# Fitting a minibinder to ATP synthase subunit delta

How does a small protein cover a patch of hydrocarbon while accommodating the polar groups around it? The target, ATP synthase subunit delta from Spiroplasma, presents a mostly helical site where aromatic and aliphatic side chains lie among amides and positive charges. Burying the first kind is generally favorable, but the others need partners to replace any water they lose.

Target sequence: MILNESIISNWGHALFSIAKKENKIESYMEQSNIIIEILKKNQGITKILTTPNIDLDKKLVIVDEVFSKFKFENYIINAIKILVRQKSFIYCRAIFKKLRKNLLEEKHILYGTIWSTVELSDDQIKKIEEKISKKLQENVILINKIDPKLIGGLQVIVKGNTFDGSLRGKLEAIKKSSISNRE

Starting binder, 63 residues: MITRKEFEKKMAKLLKKLKKDPNNDEALEQIFDVMEEGSEDGVITDEDYAELLKMIIKIMAKK

In silico complex, binder last:
Amino acid sequence: MILNESIISNWGHALFSIAKKENKIESYMEQSNIIIEILKKNQGITKILTTPNIDLDKKLVIVDEVFSKFKFENYIINAIKILVRQKSFIYCRAIFKKLRKNLLEEKHILYGTIWSTVELSDDQIKKIEEKISKKLQENVILINKIDPKLIGGLQVIVKGNTFDGSLRGKLEAIKKSSISNRE
Amino acid sequence: MITRKEFEKKMAKLLKKLKKDPNNDEALEQIFDVMEEGSEDGVITDEDYAELLKMIIKIMAKK
Repeated sequence: MILNESIISNWGHALFSIAKKENKIESYMEQSNIIIEILKKNQGITKILTTPNIDLDKKLVIVDEVFSKFKFENYIINAIKILVRQKSFIYCRAIFKKLRKNLLEEKHILYGTIWSTVELSDDQIKKIEEKISKKLQENVILINKIDPKLIGGLQVIVKGNTFDGSLRGKLEAIKKSSISNRE
Repeated sequence: MITRKEFEKKMAKLLKKLKKDPNNDEALEQIFDVMEEGSEDGVITDEDYAELLKMIIKIMAKK
């Protein structure tokens, strides 16, 4: 456990240092999100890339096939390949989560959640992000999560602040006499 | 057991081998072995370790 945290922290710091020096914080943050999501949804990739009986050359081809279509930064792809060569790919997702954390802290970005009854489009999410960012005077990024039972239809939670920004939510809140005004 | 000067001498030699041939898997494996020894012995800090990782990533990115 202690050794795992050192590997994750050191790799995350190394990649973060590269991103800063090359002034590519946004690019590295976006690509970290992509890698984290790919590995979360495709756990078989990690199993294949960590299996001891598969040839290294085949593993490196798989890395190229899985990741090349996203036009990742060269240093990111090479870091992934080093992790495969050193039999440390099991830490890959955690490393990129650490990198993402460091990048978010550097950008002073607040991460929040949009709870909605149905999936929101990227454009709808972007408009809500802009409104919340302006109100908080911070750089806010929102992840949409679905709750079919959500009263009011839409709720934004950012660092303990709760926002109901929809016109429908405003009307429902007025009719229900401050149902959610308590902490 | 390994001193800071011994660590630096070993690492410089191995990094030179990796720069000459980025596909040298033995050099790469030895680099990580020496880095782990230095970390366990307290000869290098976590910051030192991360700087070495950055150098390795950049060396291998040229290929």

All structures and binding effects here are computed, and only experiments could confirm them. Each step makes two swaps in the parent, the best design so far, and they are carried forward only if the design improves.

## The third helix and its neighbors

Step 1. In the binder's third helix, Ile56 grazes target Ile82, while Ala61 lies against target Tyr75 and Asn78 and makes a backbone hydrogen bond to Asn74. What follows from p.Ile56Val with p.Ala61Val?

Prediction: The modelled interface deteriorates sharply, leaving no reliable binding pose. Valine may be too bulky at 61, though the two effects cannot be separated.

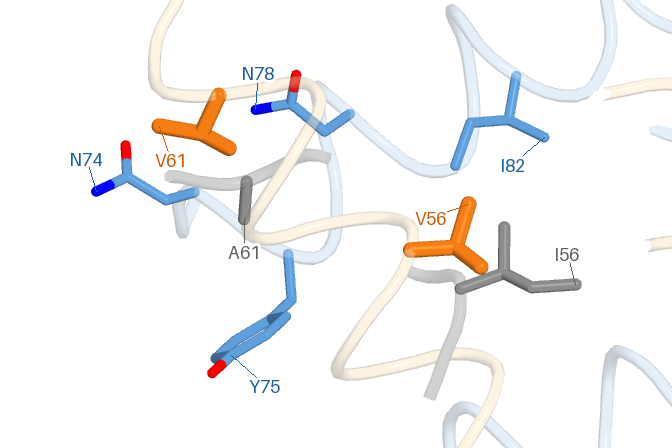
Swaps p.Ala61Val and p.Ile56Val appear with old side chains gray, new ones orange, and target Asn74, Tyr75, Asn78 and Ile82 blue. These views use one predicted model apiece and draw its polar contacts as dashes; some don't hold up in repeat predictions, and the text doesn't count them.

Step 2. Binder Asp46 brushes target Ser6 and Asn10, and binder Ile57 nestles among target Trp11, Ile18, Tyr75, Ala79 and Ile82. How do p.Asp46Gln and p.Ile57Glu fare?

Prediction: They are expected to hurt badly, and the binder cannot be placed with confidence. Burying a carboxylate among nonpolar groups is the likely cost.

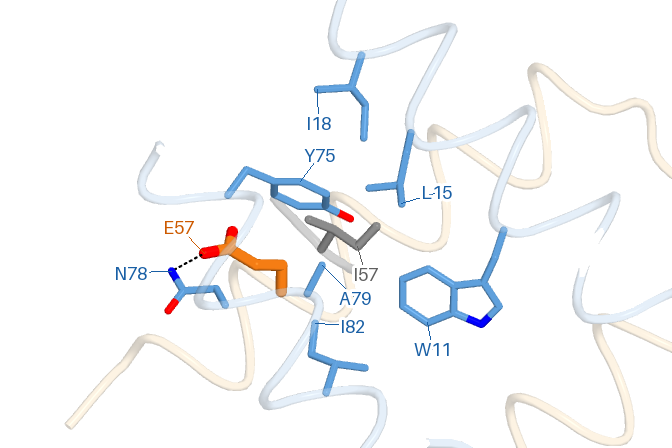
The p.Ile57Glu swap is shown among target Trp11, Ile18, Tyr75, Ala79 and Ile82.

Step 3. Leu28, in the binder's second helix, rests on target Arg85 and Gln86, and binder Met60 meets target Ile82. What about p.Leu28Tyr with p.Met60Leu?

Prediction: The deterioration is large, with no dependable pose. Either the ring or the branched leucine might fit poorly, but there are no contacts to judge by.

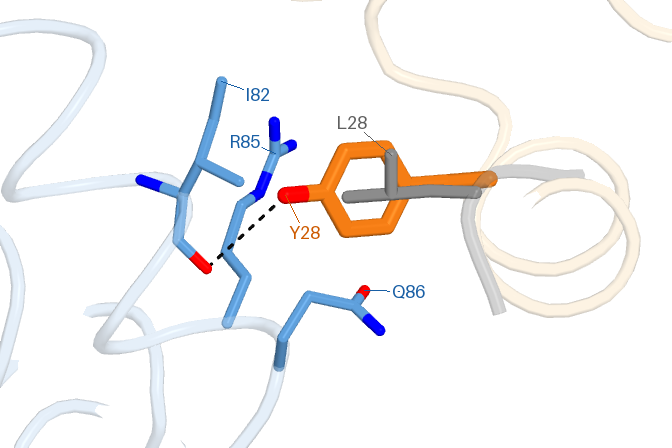
Target Ile82, Arg85 and Gln86 surround p.Leu28Tyr.

Step 4. Binder Leu53 lies against target Asn10 and Trp11, while binder Asp46 skims target Ser6 and Asn10. What do p.Asp46Asn and p.Leu53Ile do?

Prediction: The modelled interface improves, and this becomes the parent. Asn46 stays peripheral. Ile53 keeps both contacts and adds target Ala14, and binder Ile57 gains a backbone hydrogen bond to target Asn78. Moving the side chain's branch may seat the helix better, although removing a charge could also contribute.

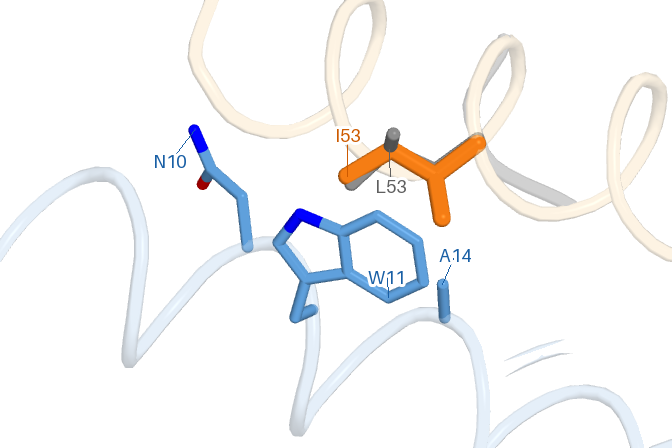
The p.Leu53Ile swap appears beside target Asn10, Trp11 and Ala14.

Step 5. Binder Ile57 now touches target Trp11, Leu15, Ile18, Tyr75, Ala79 and Ile82, and binder Ala61 meets target Tyr75 and Asn78. How does the site take p.Ile57Met with p.Ala61Val?

Prediction: The pair is expected to hurt greatly. Val61 adds packing against target Asn74, but Met57 keeps only target Trp11, Tyr75 and Ala79. An unbranched chain seems to fill this pocket less completely.

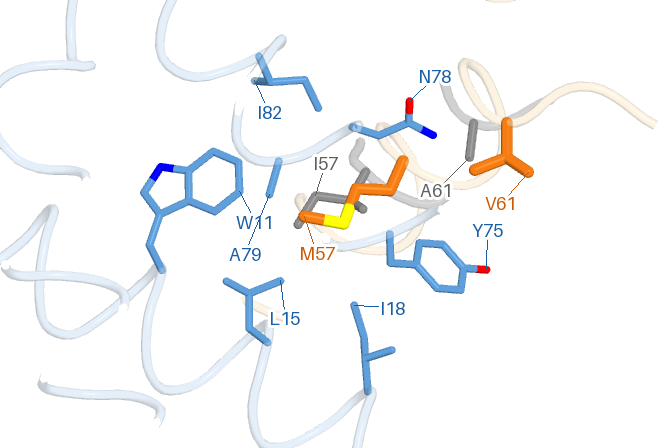
Swaps p.Ile57Met and p.Ala61Val are drawn with target Trp11, Leu15, Ile18, Tyr75 and Asn78.

## Across the second and third helices

Step 6. Binder Leu28 contacts target Arg85 and Gln86, and binder Ile53 covers target Asn10, Trp11 and Ala14. What happens with p.Leu28Met and p.Ile53Met?

Prediction: The modelled interface deteriorates steeply. Met28 loses target Arg85, Met53 loses target Asn10, and binder Ile57 leaves target Trp11. New salt bridges join binder Glu51 and Lys54 to target Lys21 and Glu22, respectively, but apparently cannot repay the lost packing.

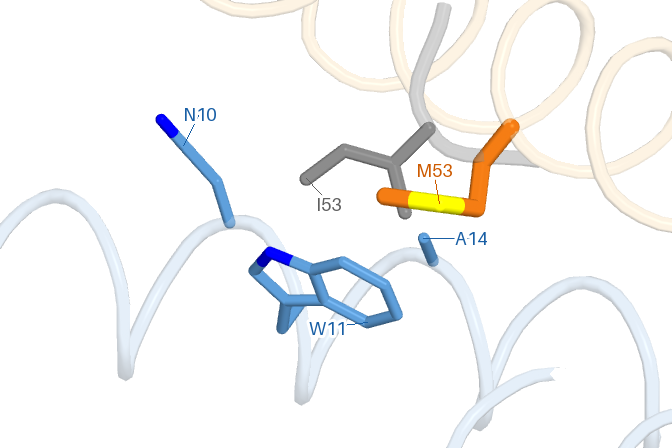
Target Asn10, Trp11 and Ala14 frame p.Ile53Met.

Step 7. Phe32, in the binder's second helix, spans target Trp11, Ile82 and Gln86, sharing the tryptophan with binder Ile53. Where do p.Phe32Val and p.Ile53Asp lead?

Prediction: They are expected to hurt severely, and no trustworthy pose emerges. Shrinking one side chain and charging the other probably strips target Trp11 of its nonpolar cover.

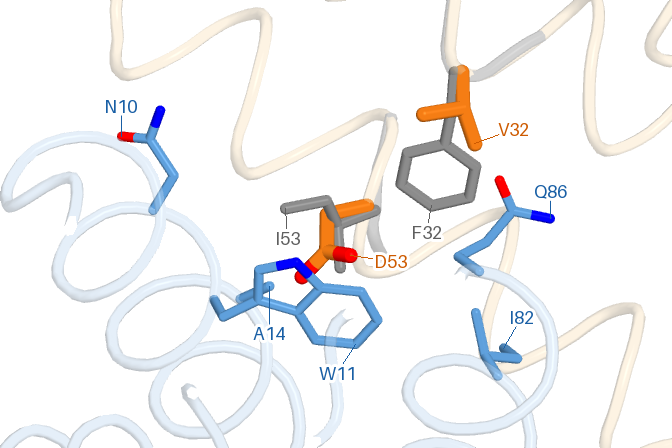
Swaps p.Phe32Val and p.Ile53Asp are laid onto the parent's pose beside target Asn10, Trp11, Ala14, Ile82 and Gln86.

Step 8. Binder Lys58 leans on target Tyr75, near the similarly charged target Lys21, while binder Leu28 meets target Arg85 and Gln86. What comes of p.Leu28Gly with p.Lys58Tyr?

Prediction: The modelled interface deteriorates. Tyr58 removes the like-charge pairing and touches target Ile18 and Tyr75, but Gly28 hardly reaches target Gln86. Losing leucine's packing and helix-forming tendency may outweigh any benefit.

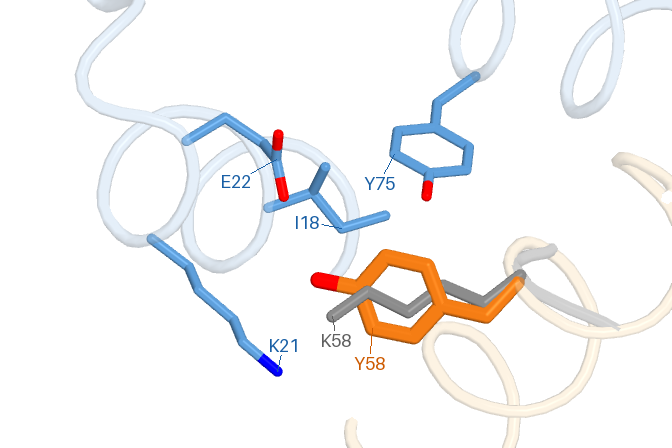
The p.Lys58Tyr swap is seen with target Ile18, Lys21, Glu22 and Tyr75.

Step 9. Binder Glu29 just reaches target Gln86, and binder Phe32 sits against target Trp11, Ile82 and Gln86. What is the effect of p.Glu29Asp and p.Phe32Met?

Prediction: A large deterioration follows. Asp29 hydrogen-bonds to target Gln86, but Met32 loses target Trp11 and Ile82. The new bond seems a poor exchange for the ring's packing.

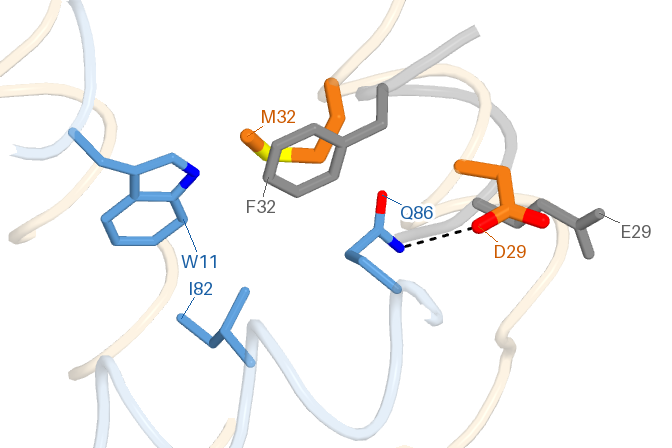
Target Trp11, Ile82 and Gln86 accompany p.Phe32Met and p.Glu29Asp.

## Around target Ala14, Ile18 and Ile82

Step 10. Binder Ala50 touches target Asn10, His13 and Ala14, while binder Lys54 hydrogen-bonds to target Ser17 and lies along Ile18. How do p.Ala50Leu and p.Lys54Val turn out?

Prediction: These swaps are expected to hurt considerably. Leu50 loses target Asn10, and Val54 meets target Ala14 and Ile18 without the hydrogen bond. Branched bulk here may keep the helices from settling together.

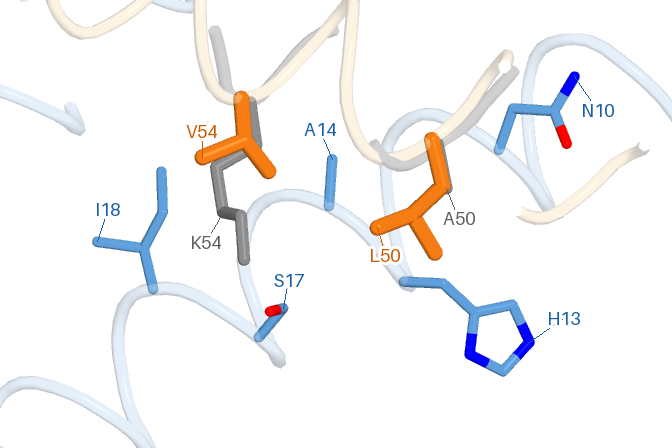
Swaps p.Ala50Leu and p.Lys54Val face target Asn10, His13, Ala14, Ser17 and Ile18.

Step 11. With binder Lys54 still at target Ser17 and Ile18, and binder Met60 on target Ile82, what do p.Lys54Ala and p.Met60Ala bring?

Prediction: They are expected to help, and both enter the parent. Ala54 fits against target Ala14 and Ile18. Ala60 touches target Asn78 and Ile82, with a backbone hydrogen bond to the former, and binder Pro22 gains a backbone bond to target Arg85. Small side chains plausibly allow a closer approach, though neither swap is tested alone.

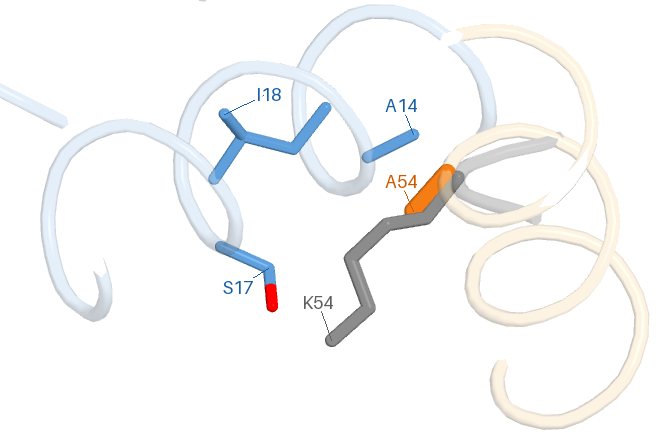
The p.Lys54Ala swap lies beside target Ala14, Ser17 and Ile18.

Step 12. Binder Leu28 rests on target Arg85 and Gln86, and binder Phe32 on target Trp11, Ile82 and Gln86. What should we expect of p.Leu28Glu with p.Phe32Leu?

Prediction: The modelled interface deteriorates greatly. Glu28 touches target Ile82, forms a salt bridge with Arg85 and hydrogen-bonds to Gln86, yet Leu32 retains only target Gln86. As in step 9, polar gains appear unable to replace the ring.

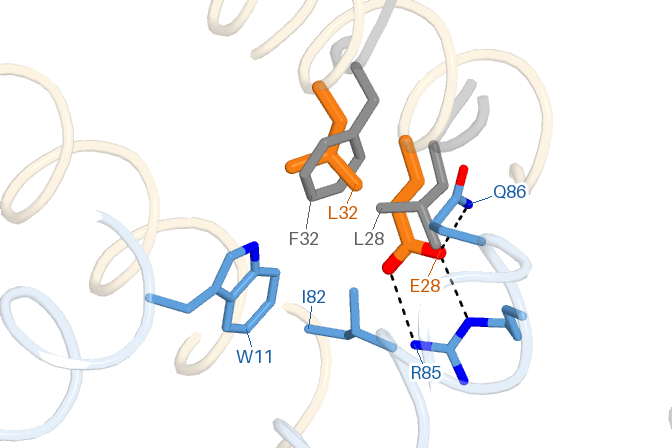
Swaps p.Leu28Glu and p.Phe32Leu appear with target Trp11, Ile82, Arg85 and Gln86.

Step 13. Asn24, in a binder loop, brushes target Arg85, and binder Ala54 contacts target Ala14 and Ile18. What results from p.Asn24Asp and p.Ala54Lys?

Prediction: Together they are expected to hurt badly. Asp24 forms no salt bridge. Lys54 regains target Ser17 but leaves Ala14, and binder Ile57 loses its backbone bond to target Asn78. This fits a preference for alanine at 54 without isolating it.

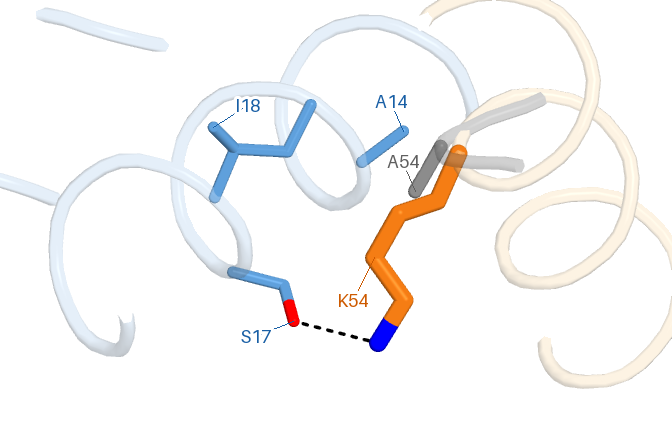
Target Ala14, Ser17 and Ile18 are drawn around p.Ala54Lys.

Step 14. Binder Lys58 now lies on target Ile18 and Tyr75, and binder Phe32 still spans target Trp11, Ile82 and Gln86. How does p.Phe32Leu fare with p.Lys58Arg?

Prediction: The modelled interface deteriorates sharply. Leu32 again keeps only target Gln86, and Arg58 puts its positive charge near target Lys21. The same loss with a different companion swap points toward the missing ring.

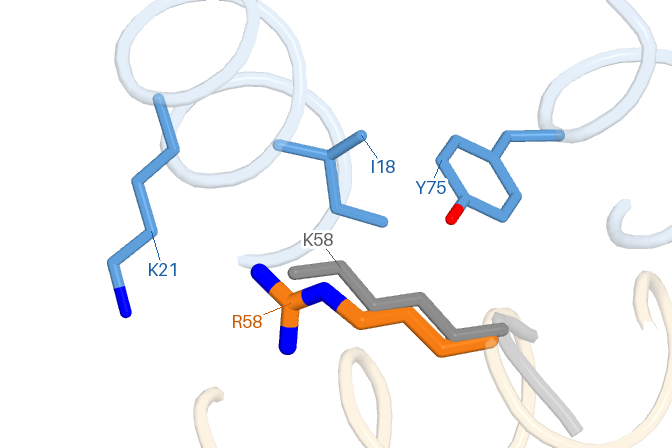
The p.Lys58Arg swap is shown near target Ile18, Lys21 and Tyr75.

Step 15. Binder Ile57 sits among target Trp11, Leu15, Ile18, Tyr75 and Ala79, and binder Leu28 against target Arg85 and Gln86. What about p.Leu28Gln with p.Ile57Phe?

Prediction: The combination is expected to hurt severely, leaving the binder's placement uncertain. Phenylalanine may be too large for the pocket, and the polar glutamine could add to the cost.

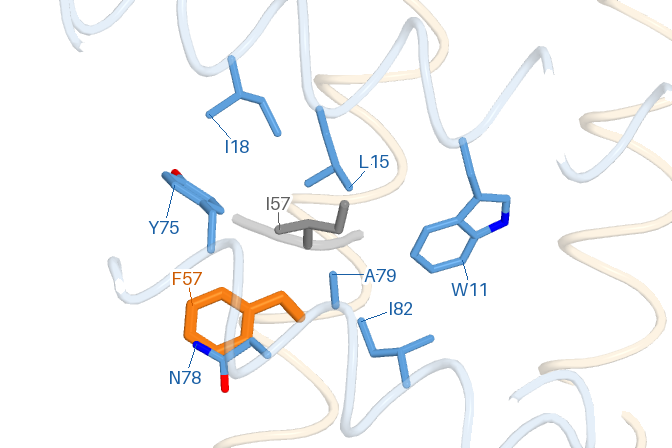
Target Trp11, Leu15, Ile18, Tyr75 and Ala79 surround p.Ile57Phe.

## The rim at target Arg85

Step 16. Binder Asn23, in the loop, grazes target Arg85, while Asp25 in the binder's second helix forms a salt bridge with it. What do p.Asn23Ser and p.Asp25Gln do?

Prediction: The modelled interface improves, giving a new parent. Ser23 remains marginal. Gln25 lies against target Leu56 and Arg85 and hydrogen-bonds to both the arginine's backbone and its side chain. Binder Leu28 and Ile57 pick up target Ile82 as binder Ala60 slips off it. The longer, neutral amide probably reaches partners that aspartate cannot, though serine may contribute.

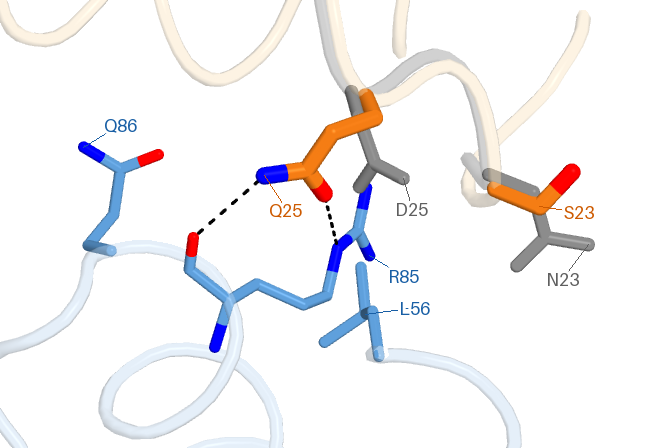
Swaps p.Asp25Gln and p.Asn23Ser are seen with target Leu56, Arg85 and Gln86.

Step 17. Binder Gln25 engages target Leu56 and Arg85, while binder Ala60 only skims target Asn78 and Ile82. Where do p.Gln25Met and p.Ala60Gly lead?

Prediction: They are expected to hurt, so the parent stands. Met25 keeps target Leu56 but loses Arg85, Gly60 scarcely reaches target Asn78, and binder Leu28 and Ile57 leave target Ile82. Lost hydrogen bonds and a more flexible helix are both plausible causes.

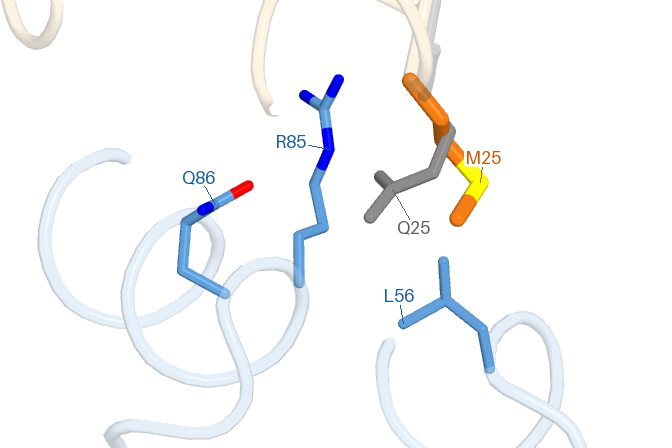
Target Leu56, Arg85 and Gln86 flank p.Gln25Met.

## The whole interface

The best design comes from step 16, and its confidently modelled interface is far better than the starting one. It carries p.Asn23Ser, p.Asp25Gln, p.Asp46Asn, p.Leu53Ile, p.Lys54Ala and p.Met60Ala.

Final sequence: MITRKEFEKKMAKLLKKLKKDPSNQEALEQIFDVMEEGSEDGVITNEDYAELIAMIIKIAAKK

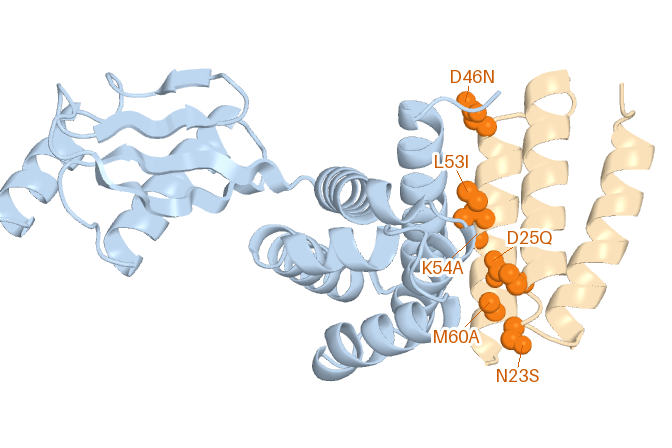
The final complex shows the target in pale blue and the binder in pale orange, with side chains that differ from the start as orange spheres.

What, then, does this target want? Because the swaps come in pairs, each preference is an inference. The predictions favor a closely fitted nonpolar center, with binder Ile57 in the pocket between target Trp11 and Tyr75, binder Phe32 across target Trp11 and Ile82, and binder Ile53 over target Asn10, Trp11 and Ala14. Around it they favor alanine at binder positions 50, 54, 60 and 61, leucine at 28, and a glutamine at 25 that can hydrogen-bond to target Arg85.

They disfavor charge at binder positions 53 and 57, methionine or phenylalanine at 57, loss of the ring at 32, and extra bulk or glycine along the contacting helices. In these models, an added salt bridge does not make up for lost central packing.